# Reshaping a helical minibinder against an antibiotic biosynthesis monooxygenase

The surface covered by the binder runs from a helix bearing lysine and arginine side chains, across a loop rich in leucine, proline and threonine, to a neighboring strand. It belongs to an antibiotic biosynthesis monooxygenase from Actinomycetes, and the partner is a 94-residue, three-helix minibinder. Every complex here is a model, and every binding outcome is a prediction drawn from it, not a measurement.

Target sequence: MVPLIAIVELHIDVTKADDAKTAIREMLSETRSFDGCERVDVLVDQDDPGHLRLYEVWETKEHNAAYSQWRRGPGRSTSLGPLLTTTPASAKFAVDDSI

Starting binder: RLAEIEAKLAALAEAASKDSSRLENALEDMLDNIMLVADEPALLAKSIEENVAKLEEVIKTVKKEEGGDPDIKQIIKDIEDVIKEAKEYAKELQ

Predicted starting complex, target first:
């Protein structure tokens, strides 16, 4: 089984940073508890405090897919969207141990 | 209407998983991206437009490399139908 890395780009409204960080913390509490989630790091751009990147490590692609499916239904959150300034973007990567 | 589009995208990602990881991944990325802004009509419309553009580019690549495969042809046709629906929905949001 190959680990899946998900990277999520977020741009938060810095005038609402406390609310945005609270919303992210609450969502990530659920993410970190989800089956197969090994770690989530919240990275902050050193030159732009509103630019965040979630670095997620999943045991398998299937674990991440199950999490995403849950987040689209019972786990749907409406708290973060109003606090963003641009559309989020995600990208998925497999680890290449040969390099 | 969003839920209906999401359900179609999810079903197509599942169908694509056997034949094209590129199509599967692009569909899953779109689903992940749009759900975060589902309650913000302006951001949702922009996210749909951006992800549709990415999906269209992936379709072009897959057509060049695998376009003769009938299962891939059918998946692409079904994706193109949902793209049309998603673009119409994005226009309505604006």
């Amino acid at each position: 089984m190959v680990p899946l890395i998900a990277i999520v780009e977020l741009h938060i409204d810095v005038t609402k940073a406390d609310d945005a960080k609270t919303a992210i913390r609450e969502m990530l509490s659920e993410t970190r508890s989800f089956d197969g989630c090994e770690r989530v790091d919240v990275l902050v751009d050193q030159d732009d405090p509103g630019h965040l990147r979630l670095y997620e490590v999943w045991e398998t692609k299937e674990h991440n897919a199950a999490y995403s499916q849950w987040r689209r239904g019972p786990g749907r959150s409406t708290s973060l969207g109003p606090l963003l300034t641009t559309t989020p973007a995600s990208a998925k990567f497999a680890v290449d141990d040969s390099i | 209407r969003l839920a209906e589009i999401e359900a179609k995208l999810a079903a197509l990602a599942e169908a694509a998983s056997k034949d094209s990881s590129r199509l599967e991944n692009a569909l899953e990325d779109m689903l992940d991206n749009i759900m975060l802004v589902a309650d913000e009509p302006a951001l949702l419309a922009k996210s749909i437009e951006e992800n549709v553009a990415k999906l269209e580019e992936v379709i072009k690549t897959v057509k060049k490399e695998e376009g003769g495969d009938p299962d891939i042809k059918q998946i692409i046709k079904d994706i193109e139908d949902v793209i049309k629906e998603a673009k119409e929905y994005a226009k309505e949001l604006q």

Mutations are always in the binder. Each mutant is built on and compared with the reference, meaning the best design so far.

## The target's loop and strand

E40V/K46H is predicted to be tolerated, with no real change, so the starting design remains the reference. Val40 rests on the target's Gly81 and Pro82 just as the glutamate does, and His46 takes over the lysine's contact with target Thr87. Neither original charge seems essential here.

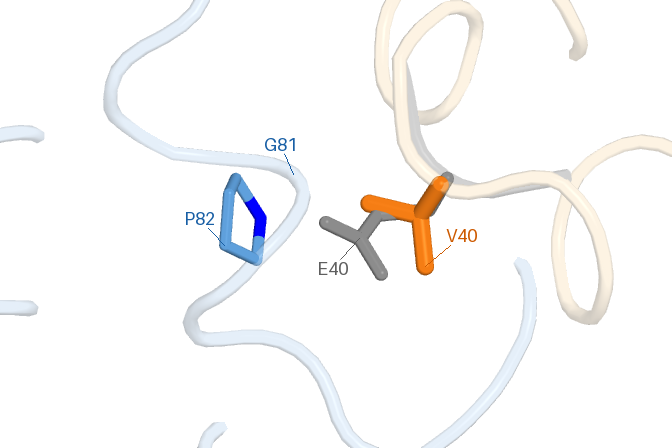
E40V beside target Gly81 and Pro82, with the old side chain gray, the new one orange and target residues blue. Here and below, any dashes link polar atoms that lie close in one sampled model; some don't hold up in repeat predictions, and the text doesn't count them.

D29V/L36H/S47N is predicted to impair binding and is dropped. In helix 2, Val29 stays peripheral and His36 still meets target Pro88, while Asn47 in helix 3 adds a hydrogen bond to that proline's backbone. Binder Asn25 loses its bond to target Lys61. A polar histidine may also suit the nonpolar surroundings of position 36 less well than leucine.

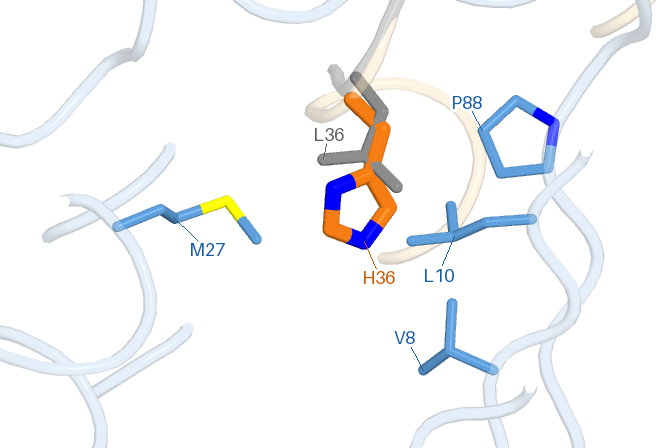
L36H near target Val8, Leu10, Met27 and Pro88.

With S21D/N33M/D39N, predicted affinity is higher, and this becomes the reference. Met33 trades the asparagine's hydrogen bonds to target Ser90 for packing along Pro88, Ala89 and Ser90. Asn39, in the binder's loop, bonds to the backbone of target Thr78 and touches Pro82, while Asp21 only grazes target Lys61. Covering the strand with a flexible nonpolar chain plausibly helps, though the credit cannot be divided.

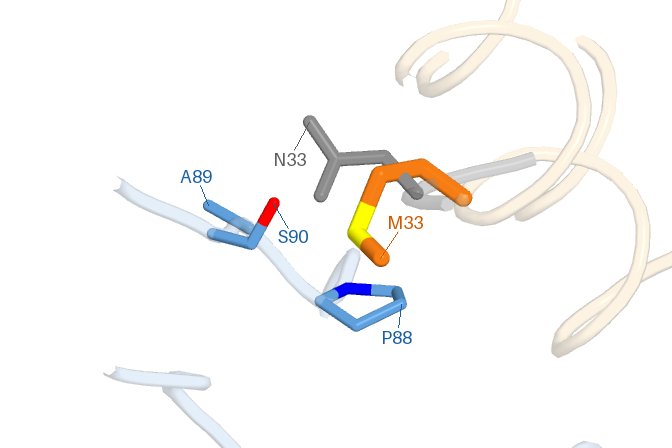
N33M with target Pro88, Ala89 and Ser90.

E28D/L36S/A38L is far inferior by the score, so the reference stays. The shorter Asp28 gives up the salt bridge to target Arg72. Ser36 hardly reaches target Pro88, and the backbone hydrogen bond from this position to Gly81 disappears. Leu38 gains contact with target Arg76, apparently too little to compensate.

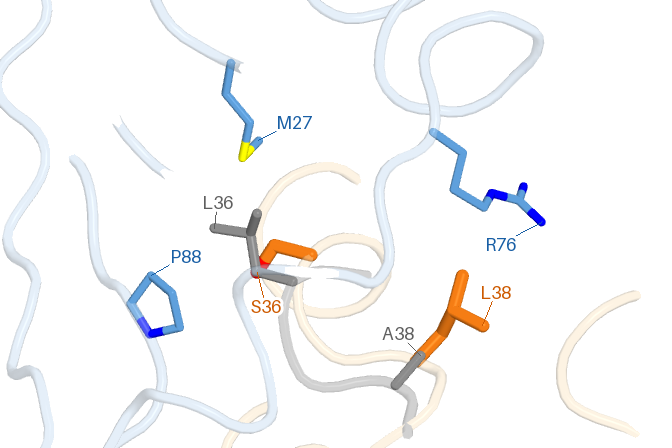
L36S and A38L with target Met27, Arg76 and Pro88.

L36W/V37F is predicted to be severely damaging and is discarded. Both aromatics touch more of the target than the residues they replace: Trp36 reaches Met27, Leu80 and Leu84, and Phe37 spreads over Gly81, Leu84, Thr86 and Thr87. However, binder Asp29 loses its bond to target Ser90, and binder Met33 slips off Pro88. The bulk may be displacing helix 2.

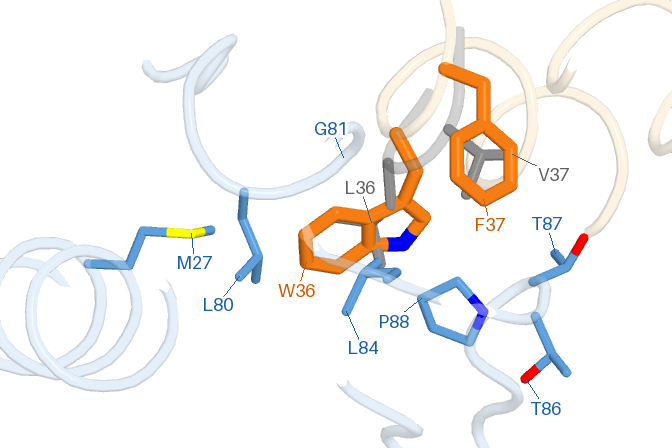
L36W and V37F among target Met27, Leu80, Leu84, Thr87 and Pro88.

Predicted affinity is much lower for L43N/K46S, which is also set aside. Asn43 replaces packing on the target's Leu84 and Thr86 with hydrogen bonds to the loop backbone. Ser46 loses the lysine's hold on target Thr86 and Thr87. The new polar bonds probably do not repay the loss of helix 3's close cover over this loop.

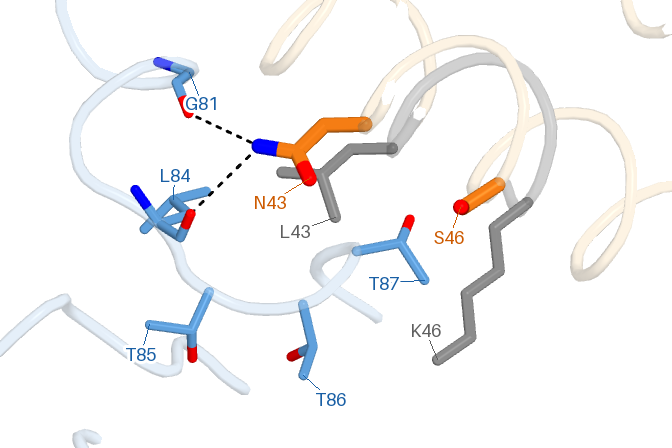
L43N and K46S beside target Gly81 and Leu84 through Thr87.

## The target's helix and its charged flank

M33A/M35E/E40K is inferior by the score and is not kept. Ala33 leaves the target's Pro88 to Ser90 stretch largely uncovered. Glu35 forms a salt bridge with target Arg76, and Lys40 bonds to the backbone of target Leu84, but binder Asp32 loses its salt bridge to Arg72. The added polar contacts seem not to offset these losses.

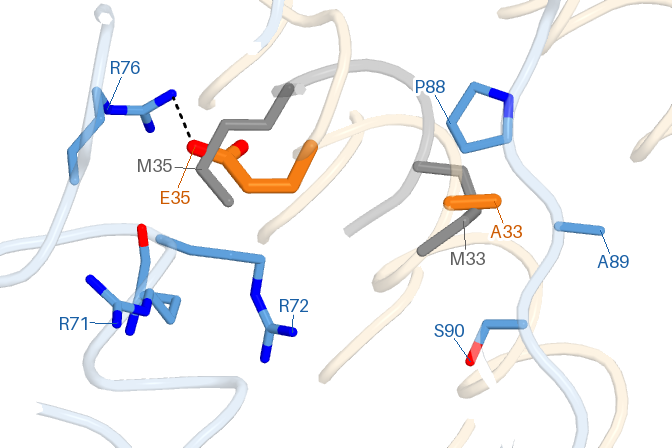
M35E and M33A with target Arg71, Arg72, Arg76 and Pro88 through Ser90.

E28Q/L31A is predicted to improve binding and becomes the new reference. Position 28 exchanges its salt bridge with target Arg72 for hydrogen bonds to Asn64 and Ser68, which suit an amide able to both donate and accept. Ala31 still touches Arg72, and binder Glu6 switches its salt bridge from target Arg76 to Arg72, perhaps using the room left by leucine. Binder Asp21 also pairs with target Lys61.

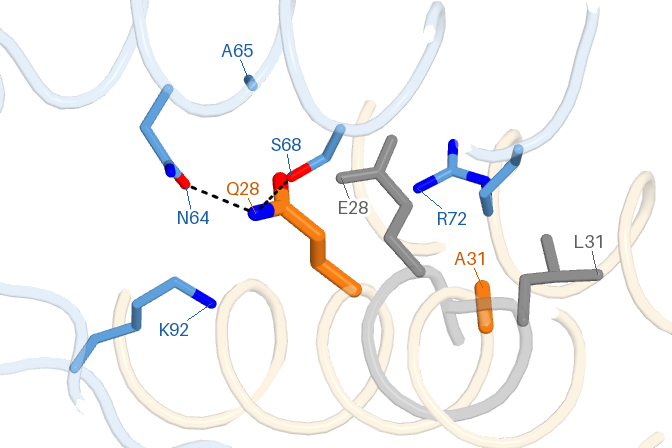
E28Q and L31A with target Asn64, Ala65, Ser68 and Arg72.

S17L/E24L/V62A is superior by the score, and all three mutations are carried forward. Where serine only brushes target Lys61, Leu17 in helix 1 lies against Lys61 and Glu62 and bonds to Lys61 through its own backbone. Leu24 surrenders a salt bridge to that lysine, and position 62 has no steady target contact either way. Leucine packing on the aliphatic stems of charged side chains is a plausible source of the gain.

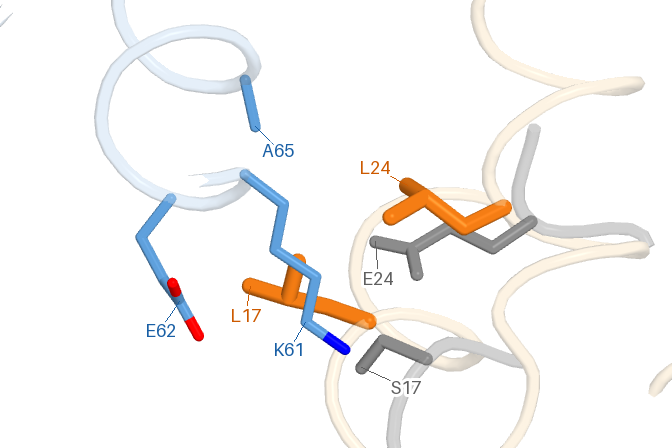
S17L and E24L near target Lys61, Glu62 and Ala65.

D32F/A38V/L43F is predicted to impair binding sharply, leaving the reference unchanged. Phe32 touches target Arg71 but cannot reproduce the aspartate's hydrogen bond to Ser68 or salt bridge to Arg72, and binder Glu6 lets go of Arg72 too. Val38 picks up target Thr78, and Phe43 extends along Leu84 through Thr87. Wider nonpolar contact seems a poor exchange for that polar network.

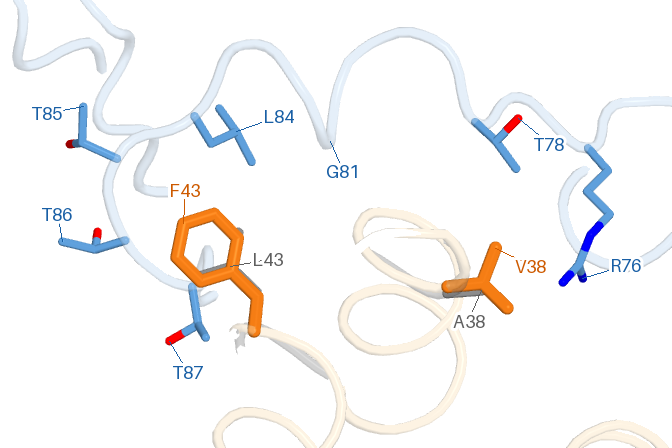
L43F and A38V with target Arg76, Thr78 and Leu84 through Thr87.

For E6W/D21N/E50R, predicted affinity is far lower, and the mutant is dropped. Trp6 lies against the target's Arg72 and Arg76 without the glutamate's salt bridge. Asn21 reduces the ion pair with target Lys61 to a hydrogen bond, and Arg50 keeps a bond to target Thr87 but no longer packs there. Removing acids that face basic residues is a likely cost.

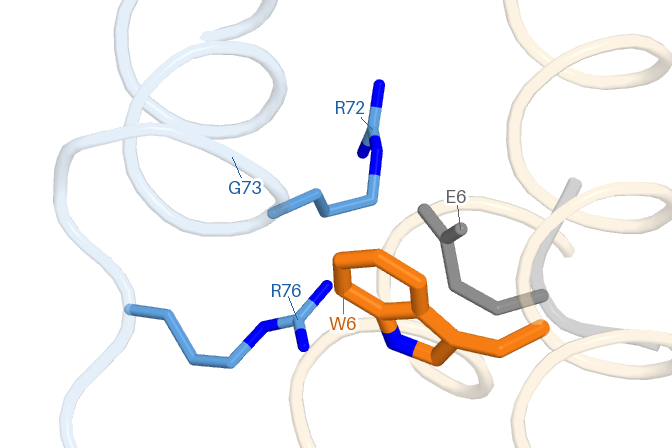
E6W beside target Arg72, Gly73 and Arg76.

## The nonpolar patch around target Pro88 and its surroundings

L36R/E40D/K46R is predicted to be very damaging and is not retained. Arg36 keeps target Pro88 but loses Leu80, bringing a charge into a nonpolar area. Asp40 drops away from the target's Gly81 and Pro82, while Arg46 loses the bond to Thr86 and scarcely meets Thr87. Even the two charge-preserving swaps shed contacts.

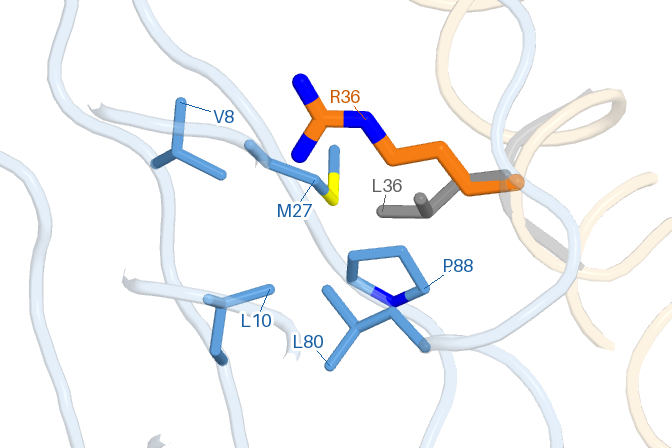
L36R near target Leu10, Met27, Leu80 and Pro88.

L24Y/L43I/S47A comes out far inferior by the score, so the reference holds. Tyr24 remains marginal, and Ala47 touches target Thr87 as serine does. Ile43, however, only skims the target's Leu84 and Thr86, suggesting that leucine's shape matters as well as its hydrophobicity. Binder Gln28 also loses its bond to target Asn64.

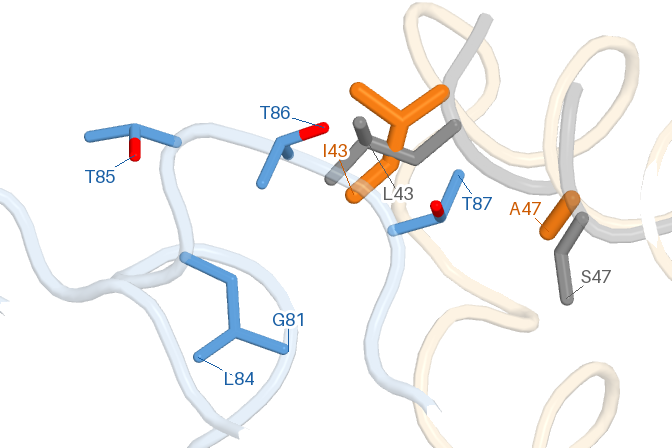
L43I and S47A beside target Leu84 through Thr87.

D32E/M35W/L36I is predicted to impair binding heavily and is discarded. Glu32 keeps the bond to target Ser68 but misses the Arg72 salt bridge. Trp35 shifts from target Arg72 toward Arg71 and Ser77, and Ile36 loses target Leu80. Binder Gln28 also loses its bonds to the target helix, so helix 2 may be sitting differently.

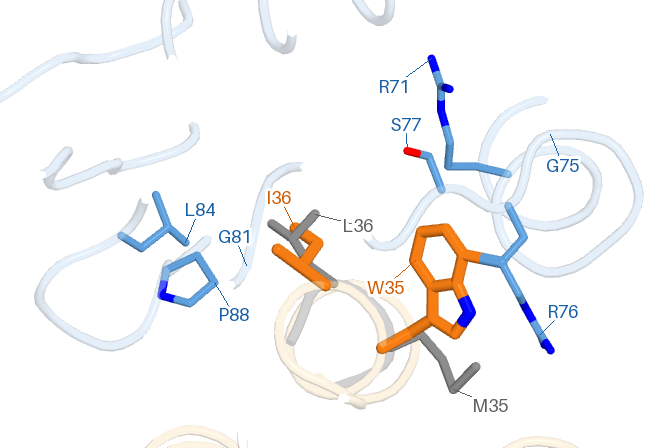
M35W and L36I with target Arg71, Arg76, Ser77 and Pro88.

Predicted affinity is again much lower with L36M/S47Y/E50D, which is not kept. Met36 retains the target's Leu80 and Pro88 and adds Gly81, and Tyr47 still meets Thr87. The shorter Asp50 loses its hydrogen bond to target Thr87, and binder Leu17 comes off Lys61 and Glu62. These contacts give little reason to blame the methionine itself.

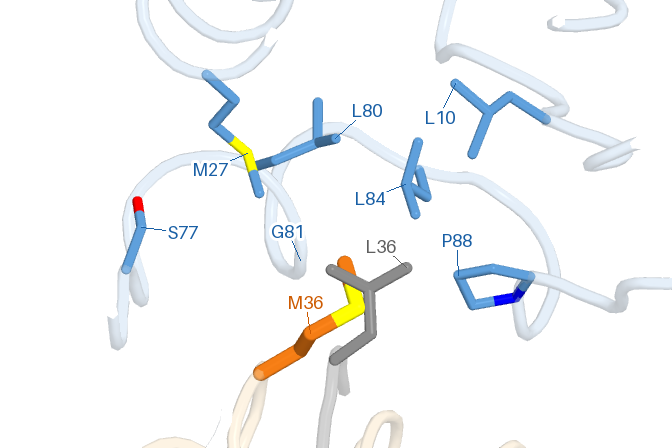
L36M among target Met27, Leu80, Gly81 and Pro88.

## Around target Arg72 and along the strand

E6Y/Q28N/D32V is predicted to be strongly damaging, and the reference stands. Tyr6 and Val32 both forfeit salt bridges to target Arg72, and Val32 also loses the bond to Ser68. Asn28 bonds to Arg72 in place of the target's Asn64 and Ser68. Tyr6 does bond to the arginine's backbone, but neutral partners appear to be weak substitutes for the acids.

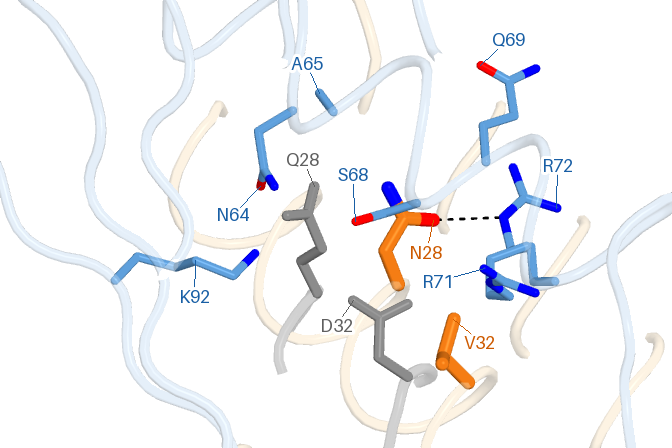
Q28N and D32V with target Asn64, Ser68, Arg71 and Arg72.

A10W/M33T/E40T is far inferior by the score and is dropped. Trp10 gains packing on the target's Ser68 and Arg72, but binder Glu6 moves from Arg72 to Arg76, possibly crowded out. Thr33 no longer packs against target Ser90, and Thr40 makes only faint contact with the target's Gly81 and Pro82.

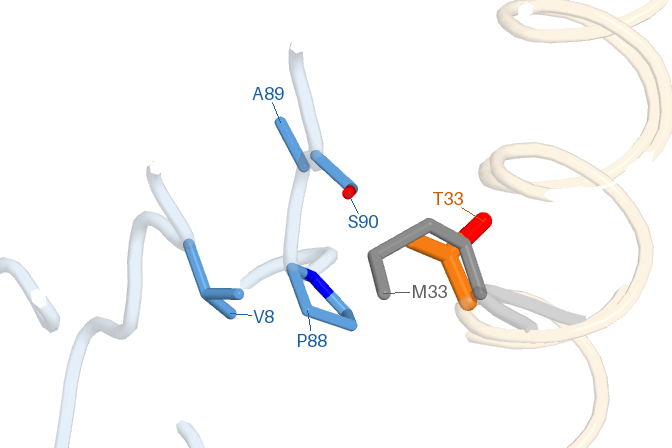
M33T near target Val8, Pro88, Ala89 and Ser90.

## The complete interface

The best design combines S21D/N33M/D39N, E28Q/L31A and S17L/E24L/V62A. It is predicted to bind far better than the starting design, and its modeled interface is confident.

Final binder: RLAEIEAKLAALAEAALKDSDRLLNALQDMADMIMLVANEPALLAKSIEENVAKLEEVIKTAKKEEGGDPDIKQIIKDIEDVIKEAKEYAKELQ

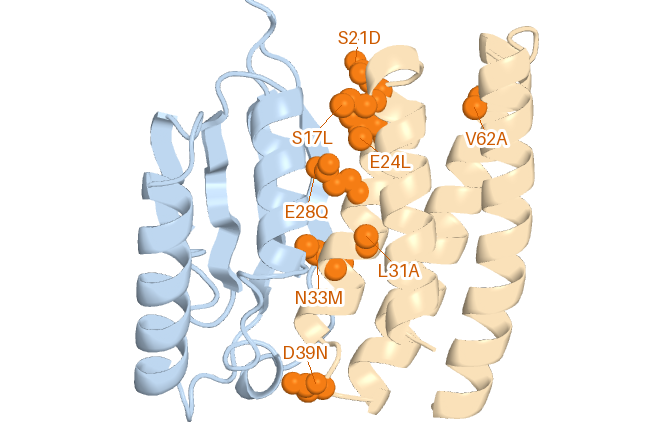
The whole final complex, with the target pale blue, the binder pale orange and side chains that differ from the start as orange spheres.

Because the mutations come in groups, the preferences of individual positions are inferences. Along the target's helix, the predictions favor polar partners of the right charge and length: binder Glu6 and Asp32 for Arg72, Asp21 for Lys61, and Gln28 for Asn64 and Ser68. These work alongside a small Ala31, Met35 against the target's arginines, and Leu17 over its Lys61 and Glu62.

Across the target's loop and strand, they favor moderately sized nonpolar side chains: binder Met33 along Pro88 to Ser90, Leu36 on Leu80 and Pro88, Val37 on Pro88, and Leu43 on Leu84 and Thr86. At the edges, binder Asp29 pairs with target Ser90 and Lys92, Asn39 with Arg76, and Glu50 with Thr87. Binder positions 40 and 46 accept valine and histidine in the starting design, where those residues preserve the contacts.

The predictions argue against removing the acids facing target Arg72 from binder positions 6 and 32, shortening positions 28 or 33, or replacing Leu36 or Leu43, since every mutant that does so fares worse than its reference. They also discourage adding aromatic bulk just to touch more of the target, as the extra contact repeatedly comes with losses elsewhere in the interface.